The target was a bacterial BRCT domain-containing protein.

Target sequence: MKDSYLVSDIFDNLSFVFTGSLEKLKRNDAKNIVELNGGRVSSSVSKNTSFLVAGSSAGSKLKKAQELGVKVITEFDFLKMIENE

Starting antibody Fv, with heavy (HC) and light (LC) chains each numbered sequentially: VH: DVQLQESGPSLVKPSQTLSLTCSVTGDSVTNNQWSWIRKFPGNRLEYMGFVRRRGRVTYNPSLKSRISITRDTSKNQYYLDLNSVTTEDTATYYCANILKGYWGQGTLVTVSA VL: DIVLTQSPATLSVTPGNSVSLSCRASQSVDKLVHWYQQKSHESPRLLIKYTTLRESGIPSRFSGSGSGTDFTLSINSVETEDFGMYFCQQLSRKSLTFGGGTKLEIK

Backbone model:
């Protein structure tokens, strides 16, 4: 029921955490994009987080992602995922 | 490469179910997401819904009580069923994967007594 | 439902000139707007996602801008292959509505 407005499946079963300041997107816009494409966004990093998207001035979430082995990508990398699918 | 082709009736009576088939060639229907889009007279477009690679379906809420999208992997097809049609459902129906640029030619379905 | 109003309905342009196409939403849709092109006898083609993100393979002369309720598709130096219909689509709410389109035609 809550999946009624998906426009694609490119982020199915993927979870994202955003940290720091994004250059092109506001955090809420990035959240909406992830969710429209089948993904989830969380406020905290866990072992089940698929990607941390690190902007400028990334803080403790970046450190935690590194400690947990969560893949860290840039906003540029995130935008490439949307552009290619 | 990948090609999509719609098939089904061109004329459906009010209150009946509109049923269309999209035949996919060049890839397995389970390797991508697949959608239905329609274009009304007067050029208005409506995104109807899609089936994910893993089989879960998402519908436009305006159609949710009337629409069903399914697929058949053995025939490499996916389907649109739209129940209880009225003349307002007259449109050109497209099967598509918009992000990959795969579209059928579109098929005009007229709903008329 | 959110209504998208595209203007003008028809825009005549000489190739080489630049144009801007308008899409206005009846309420805020943040940046959740896509732009499509549909040439005569062809299927729709996605040009721009999320207001500004150009699809792979779309020429750089196409760009998008806007936020909230006002959105613009810009085409710098229109080429002959650019003539056709252009549609905006909003994705912020339940119904995934489209605008009524702008026809871009040769002057």

All structures and binding outcomes here were computed, not measured.

## Candidate 1

The edit was LC K49R. This framework lysine packed against target I82 and hydrogen-bonded to its backbone. In this variant, predicted binding was about as strong as in the incumbent, the starting design, which stayed. Arginine kept the hydrogen bond and packed against target E83, suggesting that either long, basic side chain could serve.

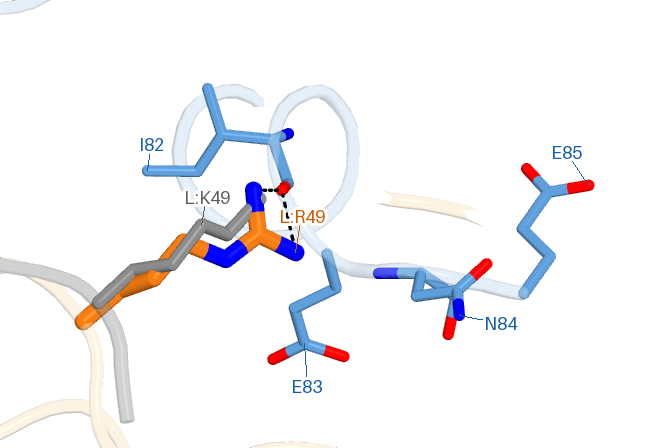
LC K49R near target I82 and E83, with the old side chain gray, the new one orange and target residues blue. Throughout, dashed lines are the polar contacts of just the one model drawn; the text goes by what most predictions agree on, which may be fewer bonds.

## Candidate 2

LC Y50F changed a CDR-L2 tyrosine that packed against target I33 and I82 and hydrogen-bonded to N37. Following this edit, the binder was predicted to bind more weakly, and the incumbent stayed. No reliable pose emerged. Phenylalanine lacks only the hydroxyl, so the bond to target N37 probably mattered.

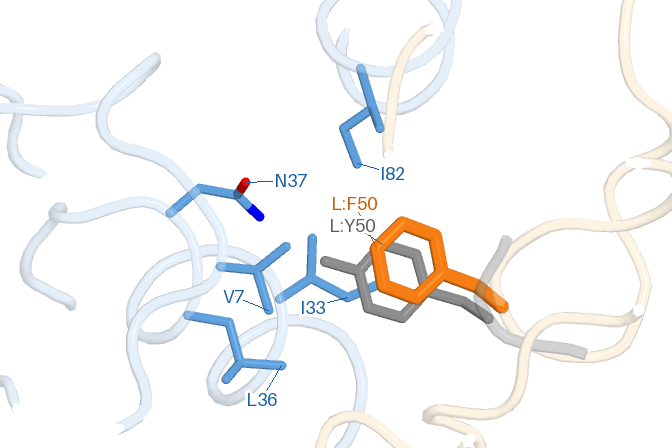
LC Y50F beside target I33, N37 and I82.

## Candidate 3

HC T58V was paired with LC L91Y. The CDR-H2 threonine hydrogen-bonded to the backbone of target D3 and touched S4 and L6; the CDR-L3 leucine touched target V7. Predicted engagement waned, and both edits were dropped. The pose was uncertain, leaving the lost hydroxyl and the bulkier ring both possible causes.

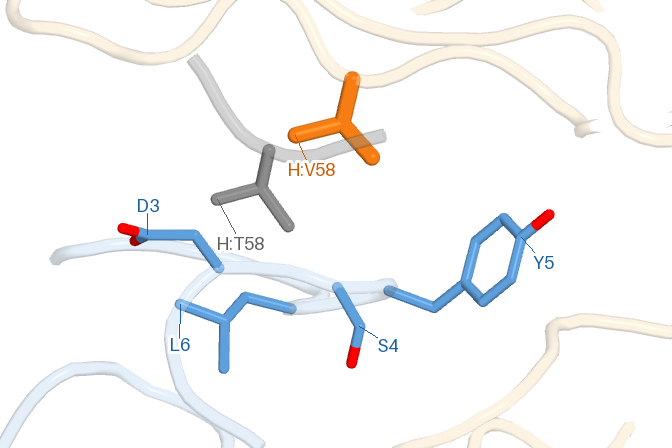
HC T58V beside target D3, S4 and L6.

## Candidate 4

The edits were HC Q33S, HC R53H and LC R93V. HC Q33, in CDR-H1, touched target S8 and bonded to D9's backbone; HC R53 formed a salt bridge with target D9; LC R93 grazed target Y5. Predicted binding was weaker than in the incumbent, which stayed. No dependable pose was found, but the shorter HC side chains may have left target D9 without partners.

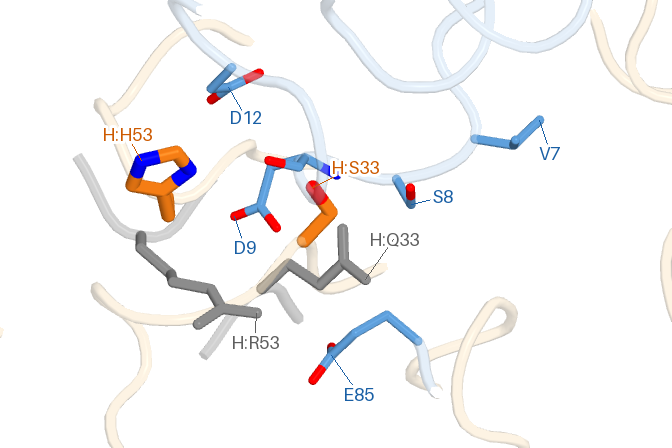
HC Q33S and R53H near target S8 and D9, overlaid on the earlier pose.

## Candidate 5

HC F50G accompanied LC L32F. The CDR-H2 phenylalanine covered target L6, V7 and S8, while the CDR-L1 leucine met target N32 and L36. Following these edits, modelled binding weakened, and neither was kept. The pose was unresolved; glycine could have left a cavity, or the new ring could have crowded the target helix.

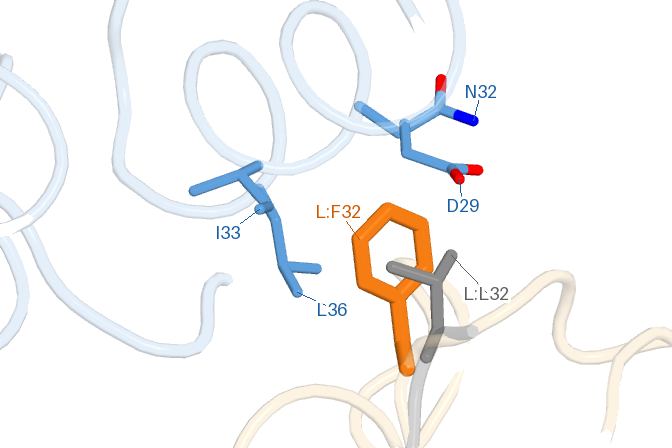
LC L32F beside target N32 and L36.

## Candidate 6

LC K31I replaced a CDR-L1 lysine that lay against target D29. Predicted engagement intensified, and this variant became the incumbent. Isoleucine still touched target D29, and LC L53 gained contact with target I82. The lysine had formed no salt bridge, so a compact hydrophobic side chain may have packed better at little cost.

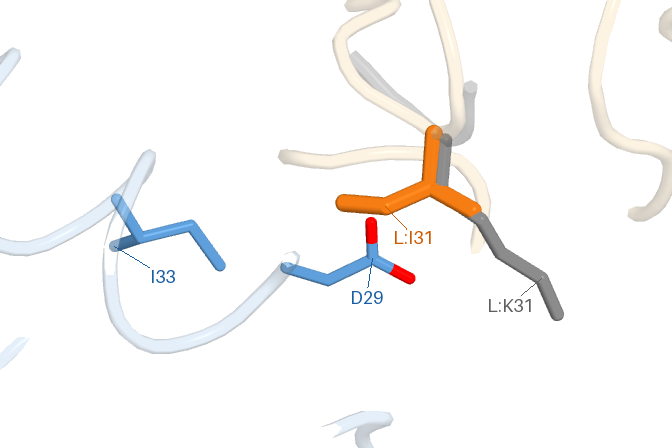
LC K31I beside target D29 and I33.

## Candidate 7

HC F50V, HC L99F and LC Y50F were combined. HC F50 covered target L6 to S8; HC L99, in CDR-H3, grazed target S8, I10 and N84; LC Y50 met target I33, N37 and I82. Predicted binding was far weaker than in the incumbent, which stayed. No credible pose emerged. LC Y50F had already been unfavorable alone, and the HC edits may have compounded the loss.

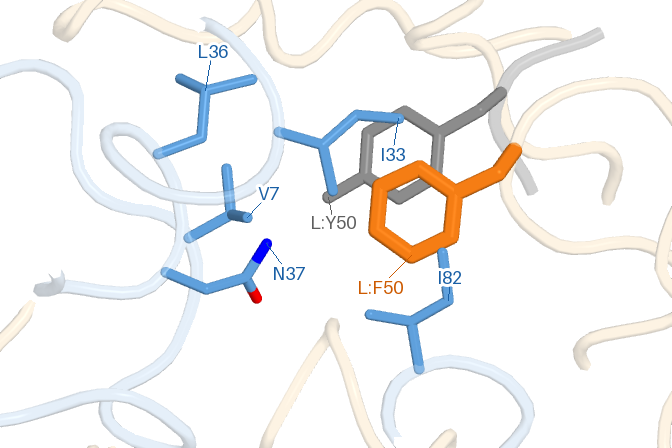
LC Y50F near target I33, N37 and I82, overlaid on the earlier pose.

## Candidate 8

The edits were LC Y50D, K94L and S95A. The tyrosine contacted target I33, N37 and I82; in CDR-L3, the lysine's backbone bonded to target Y5, which the serine brushed. The binder was then predicted to bind much more weakly, and the edits were discarded. The pose was uncertain, but a short, charged aspartate would plausibly suit the two target isoleucines poorly.

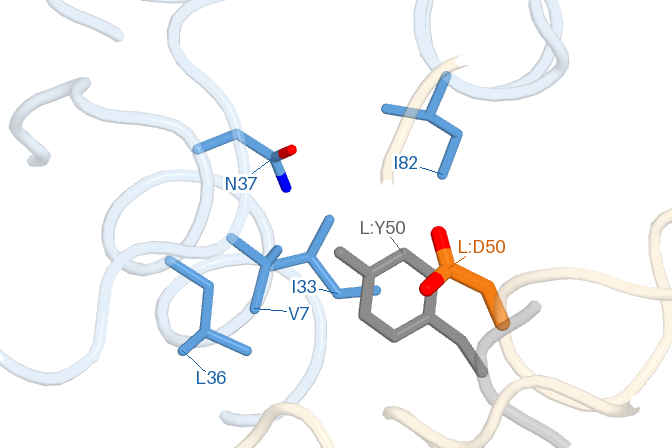
LC Y50D near target I33, N37 and I82, overlaid on the earlier pose.

## Candidate 9

HC K100R joined LC D30K and LC E55M. The CDR-H3 lysine formed a salt bridge with target E85, the CDR-L1 aspartate sat near target D29, and the CDR-L2 glutamate grazed target E83. Predicted engagement intensified greatly, and all three entered the incumbent.

HC R100 packed against target N84 and E85, LC K30 against N32, and LC M55 against E83. LC S56 gained a backbone hydrogen bond to target E83, although HC Q33 lost its hold on target D9. Removing two carboxylates from an acidic neighborhood probably eased repulsion, but no edit was tested alone.

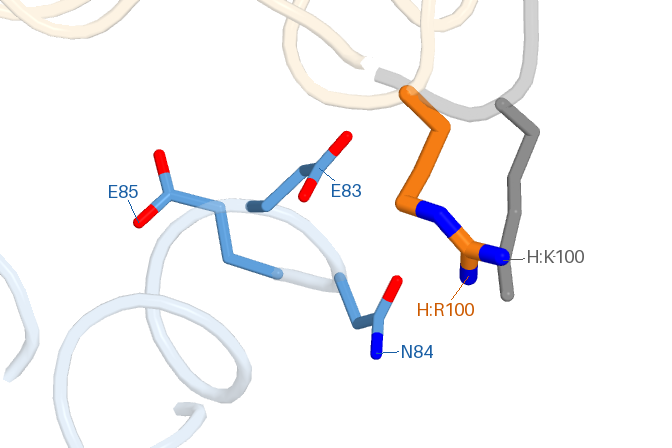
HC K100R near target N84 and E85, with the old binder overlaid on the new pose.

## Candidate 10

HC R52N was paired with LC L91F. The CDR-H2 arginine touched target L6, and the leucine's backbone bonded to target Y5. In this variant, predicted binding was far weaker, so the incumbent stayed. Asparagine touched target D9, while phenylalanine met V7 and L36 without the Y5 bond. Lost positive charge or extra bulk may have outweighed the new packing.

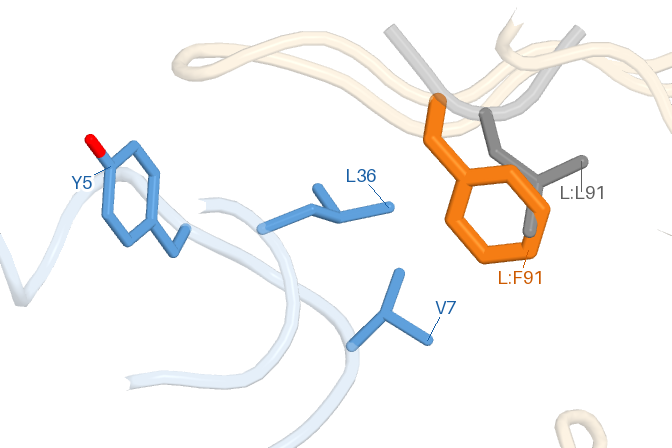
LC L91F among target Y5, V7 and L36.

## Candidate 11

The edits were HC R100S and LC K94I. The arginine lay against target N84 and E85, the lysine against target Y5. Afterward, the binder was expected to bind about as strongly as before, and the incumbent stayed. Serine made no lasting contact, while isoleucine still met target Y5. The arginine's contacts therefore seemed dispensable, unless the isoleucine compensated.

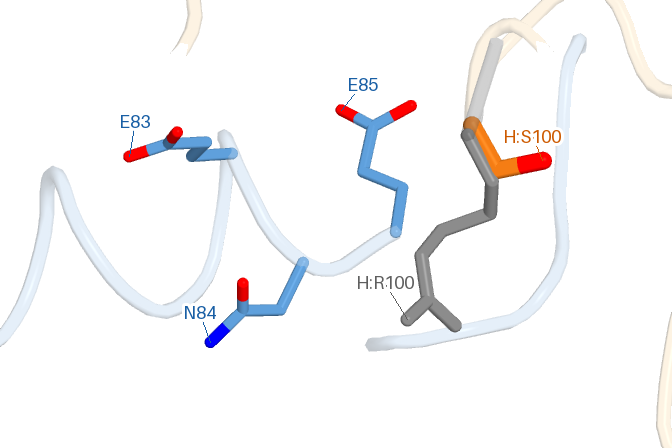
HC R100S near target N84 and E85.

## Candidate 12

HC N32Q accompanied LC L32Q and LC K49I. The CDR-H1 asparagine grazed target E85, and the leucine touched target L36. The lysine bonded to the backbones of target I82 and E83 and paired with E85's charge. Predicted engagement waned sharply, and the edits were dropped.

The pose shifted: HC Q32 made no stable contact, LC Q32 still met target L36, and LC I49 merely packed against target I82. Losing the lysine's polar bonds was a plausible cause, as was placing an amide against leucine.

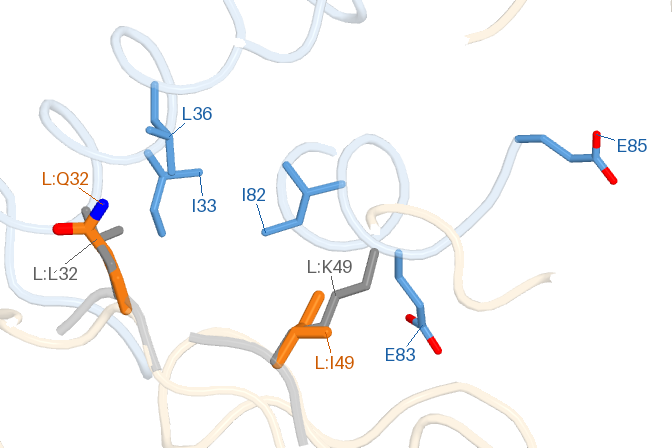
LC K49I and L32Q near target L36, I82, E83 and E85.

## Candidate 13

The edits were HC R53P, LC I31D and LC L91N. The arginine held target D9 through a salt bridge and hydrogen bond, the isoleucine touched target D29 and I33, and the leucine's backbone bonded to target Y5. Predicted binding was far weaker than in the incumbent, which stayed. No trustworthy pose emerged. Charge may have contributed, since a salt bridge was removed and an acid introduced near target D29.

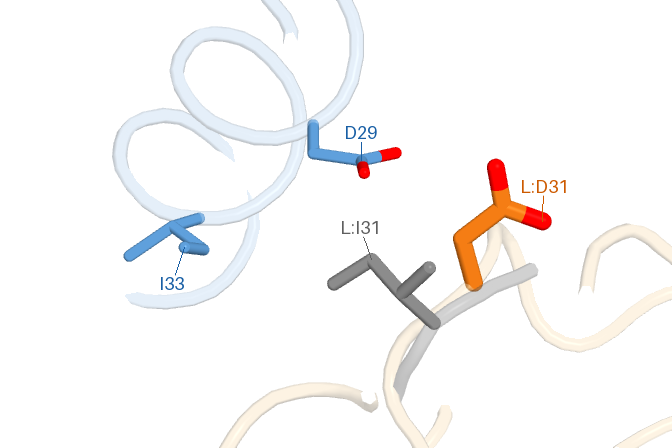
LC I31D beside target D29 and I33.

## Candidate 14

HC R53Y and HC R56L joined LC Y50V. In CDR-H2, HC R53 held target D9 and HC R56 brushed target S4. The tyrosine packed against target I33 and I82 and bonded to N37 and E85. Following these edits, modelled binding was much weaker, and none was kept. The pose was unresolved, but valine could not supply the tyrosine's hydrogen bonds, and two positive charges were gone.

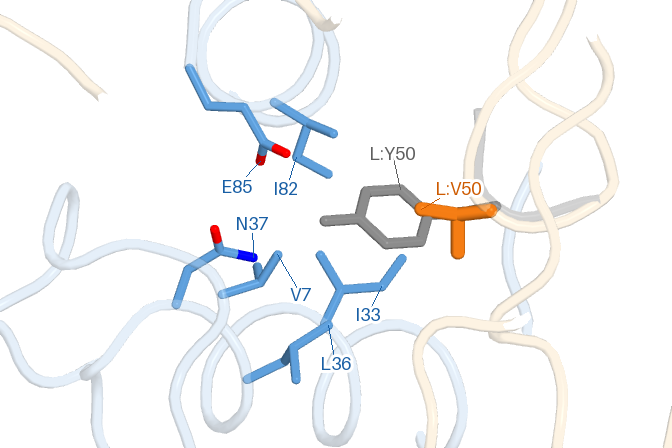
LC Y50V near target I33, N37, I82 and E85, overlaid on the earlier pose.

## Candidate 15

HC R53P, T58V and L99A were combined. The original residues contacted, respectively, target D9, target Y5, and target V7 and E85. Predicted engagement waned markedly, and the incumbent stayed. Proline only brushed target D9, valine touched S4, and alanine just reached N84. The lost salt bridge and reduced hydrophobic packing were both likely contributors.

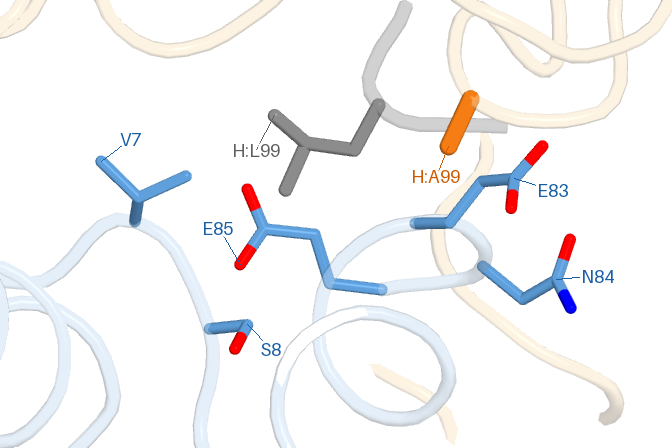
HC L99A near target V7, N84 and E85.

## Candidate 16

HC T58N was paired with LC T52F. The HC threonine touched target Y5, while the LC threonine, in CDR-L2, grazed target K24. In this variant, predicted binding was stronger, and both edits entered the incumbent.

Asparagine kept the contact with target Y5. Phenylalanine packed against target K24, L25 and L79, while LC L53 moved from target L79 to E83. The ring's cover of a largely nonpolar patch offered a likely explanation, though its effect was not isolated.

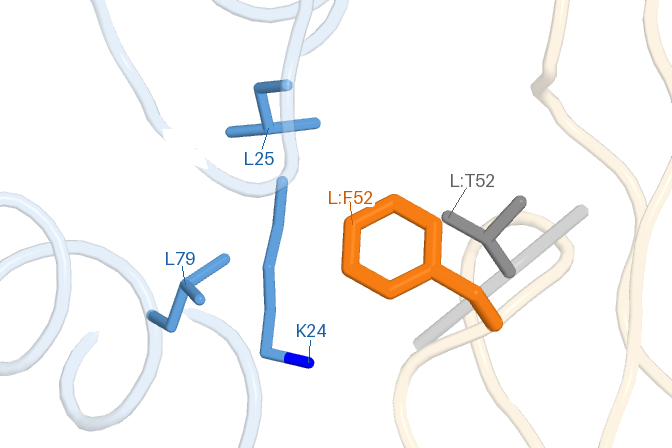
LC T52F beside target K24, L25 and L79.

## Candidate 17

HC R54K changed a CDR-H2 arginine that packed against target D12 and formed a salt bridge with it. Following this edit, the binder was predicted to bind about as strongly as before, so the incumbent stayed. Lysine kept the salt bridge, suggesting that charge mattered more than shape.

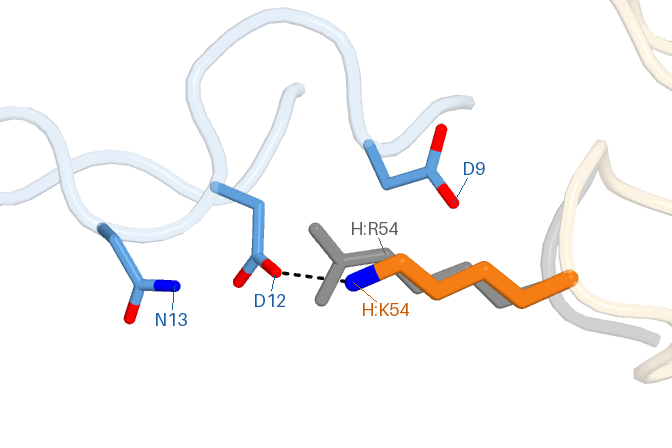
HC R54K near target D9, D12 and N13.

## Candidate 18

The edits were HC L99M, LC L32S and LC R54L. The leucines touched target V7 and L36, respectively, and the CDR-L2 arginine grazed target E83. Predicted engagement waned, and the edits were dropped. Methionine met target S8 and I10, serine bonded to N32, and LC L54 still only brushed E83. HC R53 also lost its hydrogen bond to target D9. The new contacts apparently did not repay those lost.

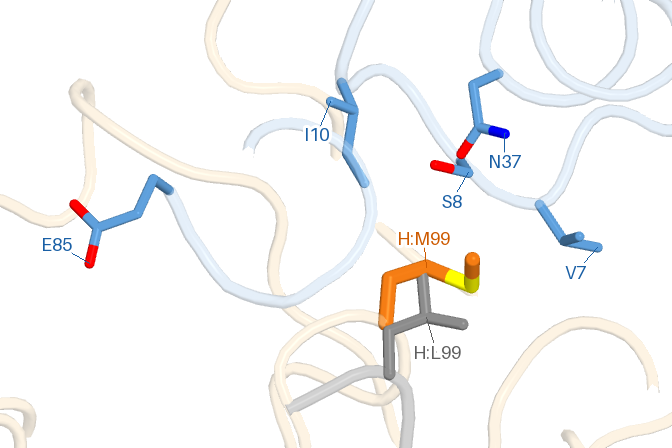
HC L99M near target V7, S8 and I10.

## The final design

Candidate 16 was best overall, with a confidently modelled interface and far stronger predicted binding than the start. It carried HC T58N and K100R, and LC D30K, K31I, T52F and E55M.

Final sequence: VH: DVQLQESGPSLVKPSQTLSLTCSVTGDSVTNNQWSWIRKFPGNRLEYMGFVRRRGRVNYNPSLKSRISITRDTSKNQYYLDLNSVTTEDTATYYCANILRGYWGQGTLVTVSA VL: DIVLTQSPATLSVTPGNSVSLSCRASQSVKILVHWYQQKSHESPRLLIKYTFLRMSGIPSRFSGSGSGTDFTLSINSVETEDFGMYFCQQLSRKSLTFGGGTKLEIK

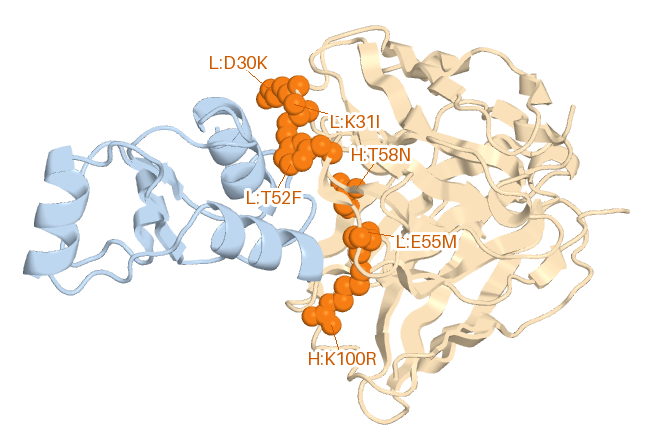
The final complex, with the target pale blue, the binder pale orange and side chains differing from the start as orange spheres.

The predictions favored tyrosine at LC 50, with its ring against target I33 and I82 and its hydroxyl bonded to N37. They also favored isoleucine at LC 31 and accepted lysine or arginine at LC 49, facing the target's C-terminal backbone, and at HC 54, facing target D12.

Evidence from combined edits was less certain. It favored an aromatic ring at LC 52 over target L25 and L79, arginines at HC 52 and 53 near target D9, phenylalanine at HC 50, and leucines at HC 99, LC 32 and LC 91 along target Y5, V7 and L36. HC 100 and LC 94 appeared more tolerant. The predictions argued against removing the LC Y50 hydroxyl, resizing those hydrophobic side chains, or placing acids at LC 30, 31 and 55, near target D29 and E83.